Researcher: The target is an archaeal ArnR1-like winged helix-turn-helix domain-containing protein, possibly just one domain of it: MSKTELNEDQRSILKALYKLAEPSGCKAIGEASQLSWRSVMGKMRGLSSQGLVEKPEKGKYIISEKGKEEIS

The starting minibinder is: SLENYSDEEVMEFIYDNFYDFLREKGIIDDVFRIFEEAGGNASEALDKFLELVRKHDSDKARYIRERIERFLRSR

Here is the predicted structure of the unmutated complex.
Amino acid sequence: MSKTELNEDQRSILKALYKLAEPSGCKAIGEASQLSWRSVMGKMRGLSSQGLVEKPEKGKYIISEKGKEEIS
Amino acid sequence: SLENYSDEEVMEFIYDNFYDFLREKGIIDDVFRIFEEAGGNASEALDKFLELVRKHDSDKARYIRERIERFLRSR
């Protein structure tokens, strides 16, 4: 089955969230994905709209079950 | 006064609450550049962001500033 159309930066963000394994802010995600936190923040709206990340609390993100499937 | 706030939390509040307005005005990239060039200086980034909005809609800029100040006071 083909994967969702995600670019490399979006995939790196999902992999970073999976590795962090806890609700994380854009700065921590940026360090883990080798992206600036500002770039991470700019991509979160797209990832969230596709159901690939969730925001359990203000400023913190976690990978969803659908997001895990995209990078498995 | 509004002290001890980060550029990250200001930018997040802006995106959470005003993204559609910023996109409609075509200034999302300008906002990204403002925060990037400020290099972590939150007050500089906020001041430049509000000036950017003021150039497009001065009443909206006043409203947005008040919303951001209220958020920062209540956190």
């Amino acid at each position: 089955m083909s994967k969702t159309e995600l670019n490399e930066d979006q995939r790196s963000i999902l992999k970073a969230l999976y590795k962090l394994a806890e609700p994380s802010g854009c700065k921590a995600i940026g360090e883990a994905s080798q992206l600036s936190w500002r770039s991470v923040m700019g991509k979160m709206r797209g990832l969230s709209s596709q159901g690939l990340v969730e925001k359990p609390e203000k400023g913190k993100y976690i990978i969803s079950e659908k997001g895990k499937e995209e990078i498995s | 006064s509004l002290e001890n706030y980060s550029d990250e939390e200001v930018m997040e509040f802006i995106y959470d609450n005003f993204y559609d307005f910023l996109r409609e005005k075509g200034i999302i990239d300008d906002v990204f550049r403002i925060f990037e060039e400020a290099g972590g200086n939150a007050s500089e980034a906020l001041d430049k962001f509000l000036e950017l909005v003021r150039k497009h809609d001065s009443d909206k800029a006043r409203y947005i500033r008040e919303r951001i100040e209220r958020f920062l006071r209540s956190r």

Modeller: All structures and changes in binding here are computed, and none is measured.

Researcher: What does L2V do, in a loop at the binder's beginning? The starting design has no reliable pose, so L2 has no known partner.

Modeller: Predicted affinity stays about level, and the starting design remains the baseline. With the smaller valine, the binder's placement is still uncertain.

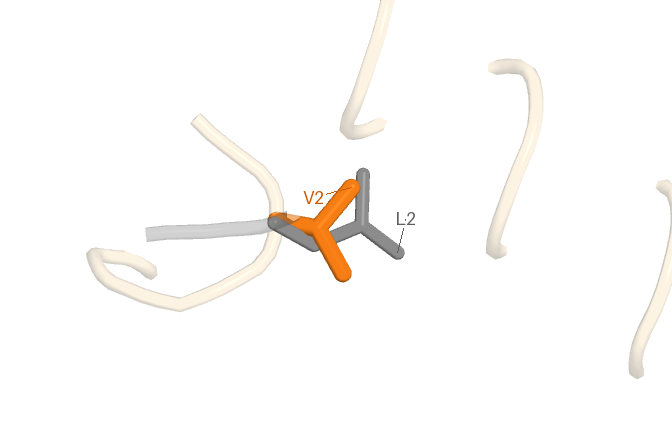
L2V, with no target residue near enough to draw; close-ups show old side chains gray, new ones orange and target residues blue. The close-ups each come from a single predicted structure, whose polar contacts are dashed; the description keeps to bonds found in a majority of the models.

Researcher: What about M11K, in the binder's first helix? Its contacts are likewise unknown.

Modeller: The modelled interaction gets weaker, so methionine stays. Neither version docks convincingly, and I can only suggest that a positive charge suits this position less than a hydrophobic chain.

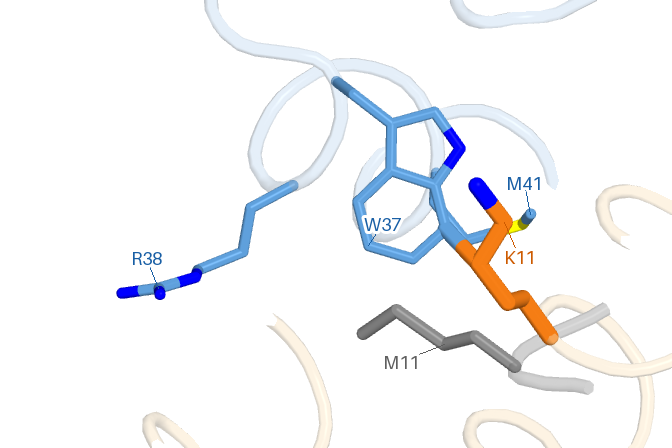
M11K with target W37, R38 and M41.

Researcher: And E36M, in the second helix, also without an established partner?

Modeller: Predicted affinity falls, and the mutation is dropped. Losing an acid might matter against a lysine-rich target, but there is no trustworthy pose to support that.

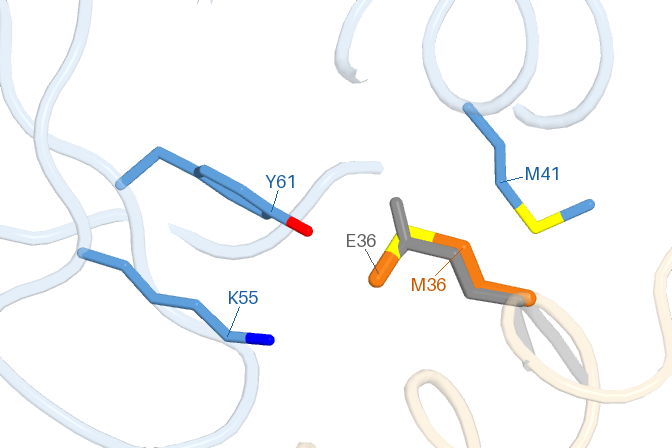
E36M with target M41, K55 and Y61, the old binder overlaid on the new pose.

Researcher: F32M changes the same helix, where the phenylalanine's contacts are unresolved too. How does it fare?

Modeller: The modelled interaction gets stronger, making this design the baseline. A pose emerges with M32 against target S39, though that contact hardly explains the gain.

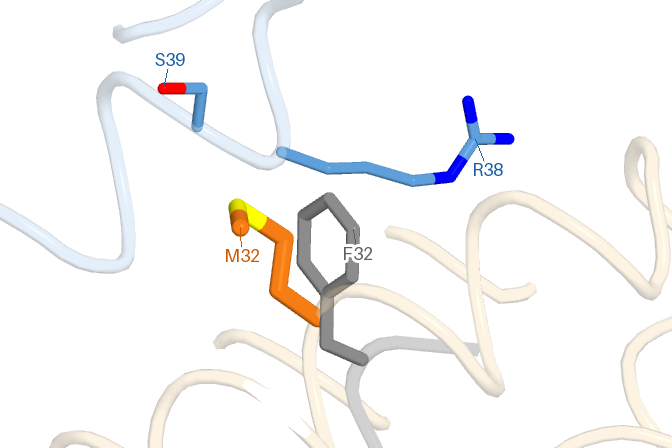
F32M with target R38 and S39.

Researcher: E44, in the binder's third helix, has no consistent contact with the target. What happens with E44L?

Modeller: There is little change in predicted affinity, and the baseline stands. Leucine finds no partner either. Elsewhere, binder D16 gains a salt bridge to target K58, without evident benefit.

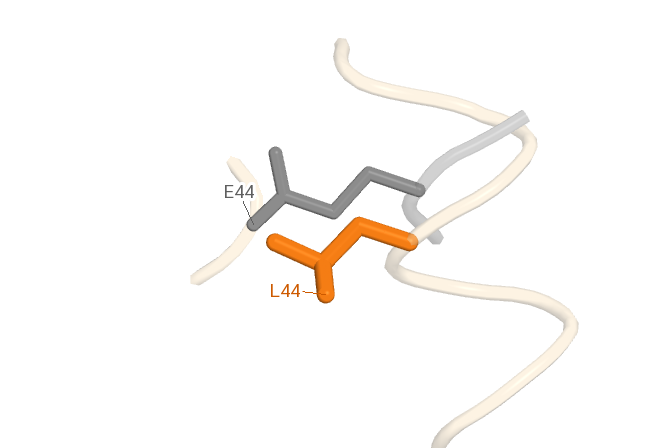
E44L, with no target residue near enough to draw.

Researcher: Binder D7, in the first helix, rests on target W37 and forms a salt bridge with R38. What does D7A do?

Modeller: Predicted affinity falls sharply, so aspartate stays. The binder no longer has a dependable pose. Alanine lacks both charge and reach, suggesting that the acid helps position the helix.

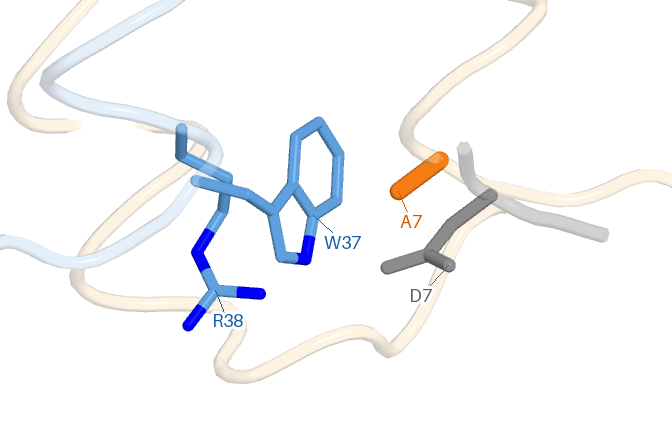
D7A with target W37 and R38.

Researcher: Take E8D, D20R and M32F together. In the first helix, E8 lies against target K27 and W37, pairing with K27's charge, and D20 grazes R45. M32, which reverts to phenylalanine, touches S39.

Modeller: The modelled interaction gets much stronger, and all three enter the baseline. The pose shifts. D8 sits against target G25 and W37, hydrogen bonding to W37 and the backbone of C26 and K27. F32 lies on W37, R38 and M41, while R20 has no lasting contact.

Binder D7 trades target R38 for a salt bridge with K27, E9 meets K58, and E12 leaves M41 and pairs with K55. Binder M11 loses contact with R38. The shorter acid at position 8 may fit the target backbone better while the ring covers a hydrophobic patch, but no mutation can be credited separately.

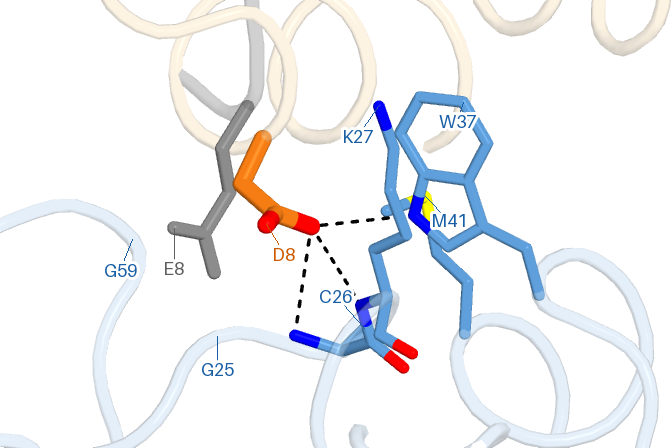
E8D with target G25, C26, K27, W37, M41 and G59, the old binder overlaid on the new pose.

Researcher: F35, in the binder's second helix, leans on target W37. How does F35P compare?

Modeller: Predicted affinity falls a long way, and F35 is retained. Proline still touches W37, but binder E36 loses its contact there, and D7 loses its bridge to target K27. Proline cannot donate a backbone hydrogen bond and offers less surface, so it probably disturbs both helix and packing.

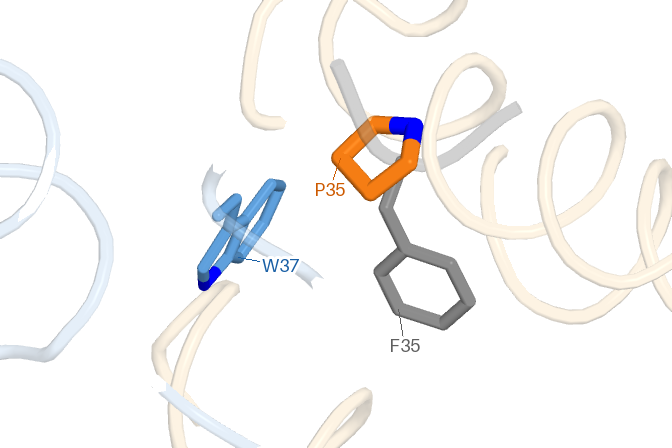
F35P with target W37.

Researcher: What does D7A do in this pose, where the aspartate pairs with target K27 and touches W37?

Modeller: The modelled interaction becomes far weaker, leaving the baseline unchanged. A7 makes no stable contact, and binder D8 loses its hydrogen bonds to target C26, K27 and W37. Binder F71 reaches target K58 without compensating. D7 seems to help hold its neighbour in place.

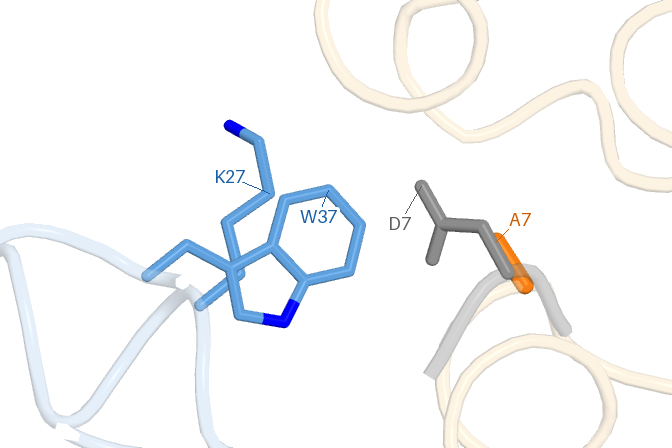
D7A with target K27 and W37.

Researcher: And D7W, putting a large ring in place of that same contact with target K27 and W37?

Modeller: It brings a steep fall in predicted affinity and is discarded. The tryptophan only brushes target W37, the salt bridge is gone, and binder D8 loses its hydrogen bond to W37. Since both small and bulky neutral replacements fare poorly, the charge probably matters.

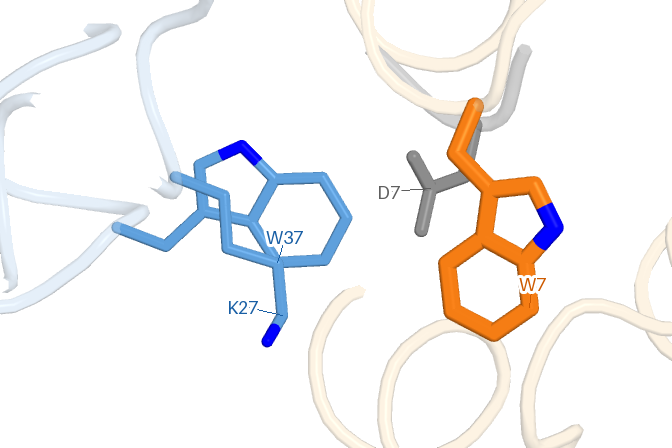
D7W with target K27 and W37.

Researcher: Suppose D7A comes with S43A and R75Q. Besides D7's contacts with target K27 and W37, S43 in the third helix has no regular partner, and R75 at the binder's tail skims target K58.

Modeller: The modelled interaction is much weaker, and none is kept. Neither alanine engages the target, and Q75 still skims K58. Binder D8 moves from target G25 onto K27, losing its bonds to the backbone, while E12 touches M41. D7A alone causes a large fall, so it could account for this one.

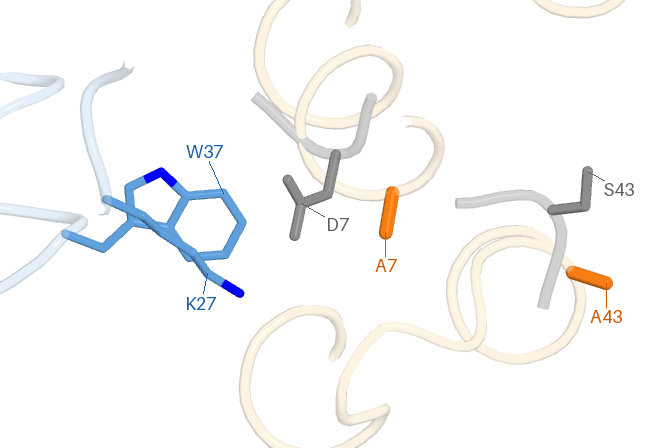
D7A and S43A with target K27 and W37.

Researcher: What about D8I, E9A and I28V? D8 touches target G25 and hydrogen bonds to C26, K27 and W37. E9 lies against K58, and I28, in the second helix, against R38.

Modeller: Predicted affinity falls heavily, so the baseline holds. No convincing pose remains. Isoleucine's side chain cannot accept hydrogen bonds, making D8I a plausible cause, although the other mutations also trim contacting side chains.

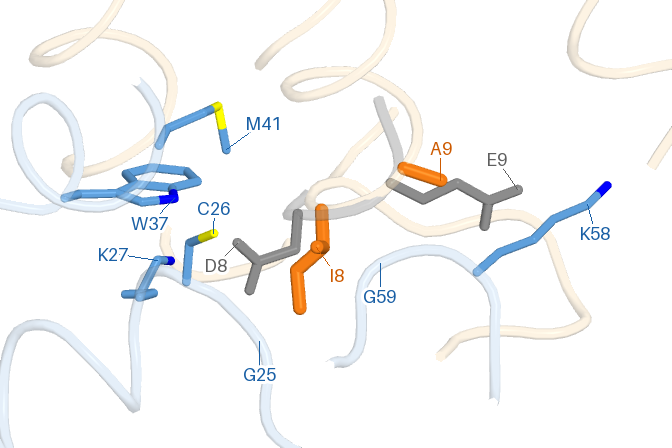
D8I and E9A with target G25, C26, K27, W37, M41, K58 and G59, the variant overlaid on the earlier pose.

Researcher: Now combine I28V with D29Q and R75K. I28 touches target R38, D29 forms a salt bridge with it, and R75 lightly contacts K58.

Modeller: The modelled interaction is about as strong as before, and the baseline stays. V28 still touches R38, Q29 hydrogen bonds to it, and K75 has no persistent contact. A neutral polar partner apparently serves this arginine too. Valine's acceptance here also points toward D8I or E9A in the previous design.

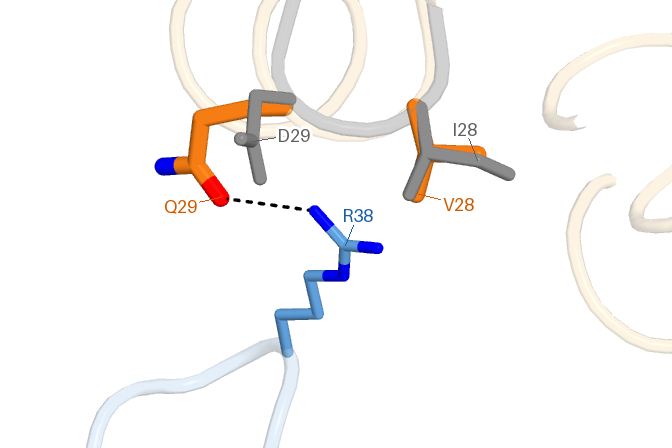
I28V and D29Q with target R38.

Researcher: L72, in the binder's fourth helix, has no sustained contact with the target. What comes of L72I?

Modeller: Predicted affinity rises, and I72 joins the baseline. It stays off the target too, but binder D29 now packs against target R38. Isoleucine branches closer to the backbone and might adjust how the helices sit together, though the contacts don't establish that.

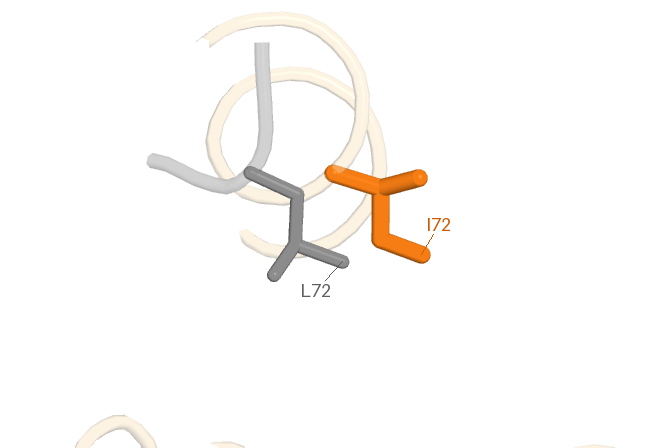
L72I, with no target residue near enough to draw.

Researcher: How about D8F, M11K and Y15W, all in the first helix? D8 has its contact with target G25 and bonds to C26, K27 and W37. M11 covers W37 and M41, and Y15 lies on M41 and G42.

Modeller: The modelled interaction gets far weaker, the pose becomes uncertain, and the set is dropped. Phenylalanine cannot replace aspartate's hydrogen bonds, lysine brings charge to a hydrophobic patch, and tryptophan may crowd the surface. Any could contribute, and M11K alone already lowers the starting design's predicted affinity.

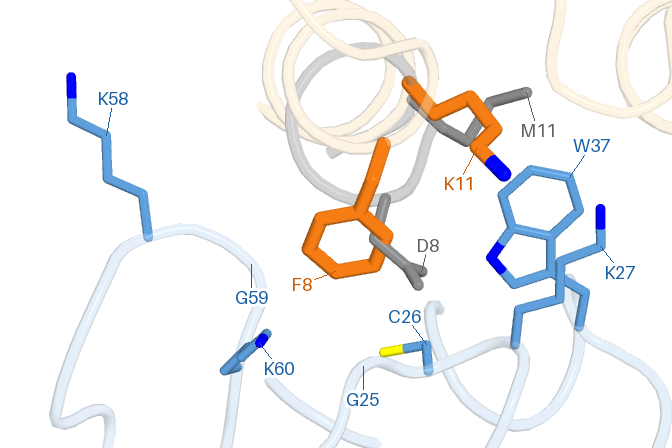
D8F and M11K with target G25, C26, K27, W37, K58, G59 and K60.

Researcher: The binder's own K60, in its fourth helix, has no fixed partner on the target. Does K60M matter?

Modeller: Predicted affinity hardly moves, so lysine stays. Methionine doesn't engage the target either, which fits a position outside the interface.

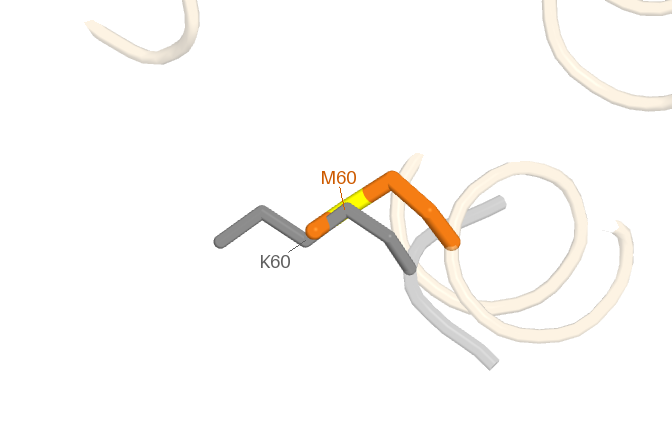
Binder mutation K60M, with no target residue near enough to draw.

Researcher: Consider E12W, Y15R and R75N. E12 forms a salt bridge with target K55 and hydrogen bonds to Y61 and the G59 backbone. Y15 rests on M41 and G42, and R75 grazes K58.

Modeller: The fall in predicted affinity is large, and the baseline is unchanged. The binder cannot be placed reliably. Tryptophan removes the acid behind those polar contacts, and arginine adds charge to an already basic face. These seem likelier causes than the tail mutation, though none is isolated.

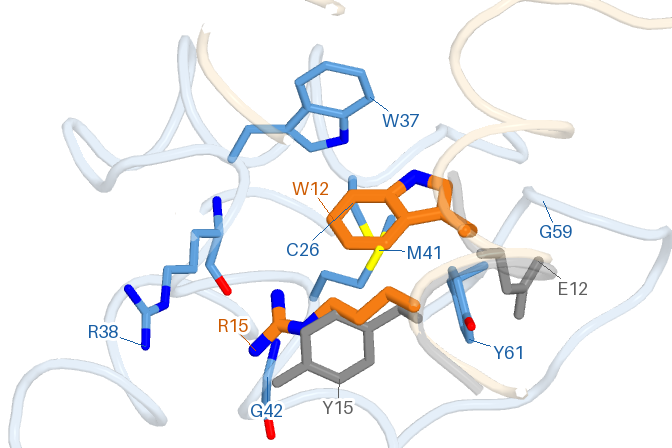
E12W and Y15R with target C26, W37, R38, M41, G42, G59 and Y61, the variant overlaid on the earlier pose.

Researcher: What of Y15D, F32I and E36P? Y15 covers target M41 and G42, F32 spans W37, R38 and M41, and E36 touches W37.

Modeller: They leave the modelled interaction much weaker, with no settled pose, and are not kept. Losing the aromatic rings probably uncovers the hydrophobic patch, and proline may distort the second helix, but their shares can't be separated.

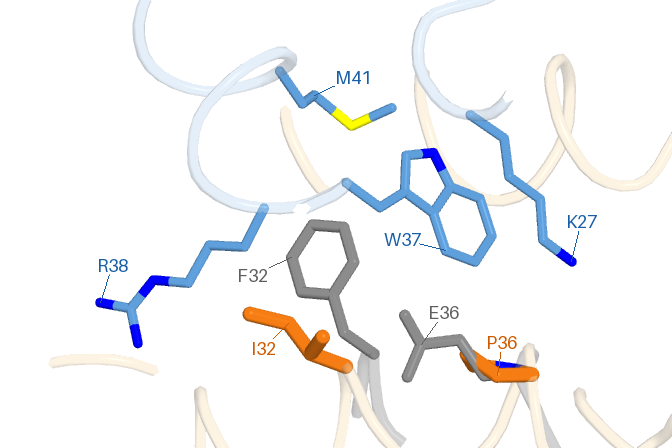
F32I and E36P with target K27, W37, R38 and M41, the variant overlaid on the earlier pose.

Researcher: Which design is best overall?

Modeller: The baseline carrying E8D, D20R and L72I, with F32 restored. It has a confident modelled interface and far higher predicted affinity than the start: SLENYSDDEVMEFIYDNFYRFLREKGIIDDVFRIFEEAGGNASEALDKFLELVRKHDSDKARYIRERIERFIRSR

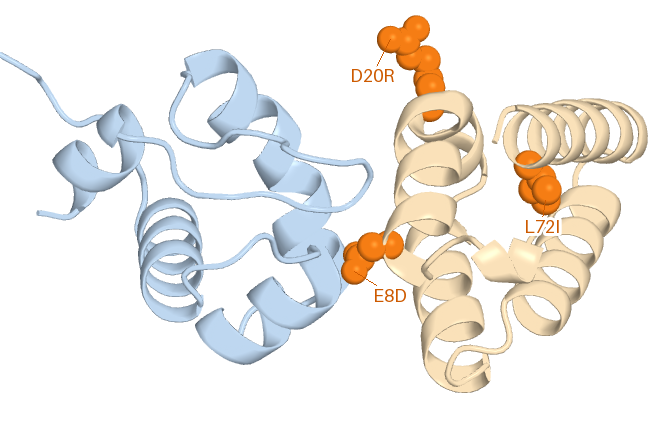
The final complex, target pale blue and binder pale orange, with side chains that differ from the start as orange spheres.

Researcher: So what does this target want from a binder?

Modeller: The predictions favor hydrophobic packing surrounded by acids, supplied by the binder's first two helices. M11, Y15, F32 and F35 cover the patch around target W37 and M41, with E36 also touching W37. I28 lies on target R38, where valine seems acceptable too.

Among the binder's acids, D8 bonds to target W37 and the C26 and K27 backbone, while E12 engages K55, G59 and Y61. E9 touches K58, D16 pairs with R45, and D29 pairs with R38, though glutamine appears tolerated at 29. Aspartate is strongly favored at position 7, even though its only steady contact in the final model is with target W37.

The predictions argue against alanine or tryptophan at binder position 7, lysine at 11 and proline at 35. With less certainty, because the mutations come in groups, they also discourage hydrophobic replacements for D8 or E12, charges at 15, and giving up the ring at 32 in this pose.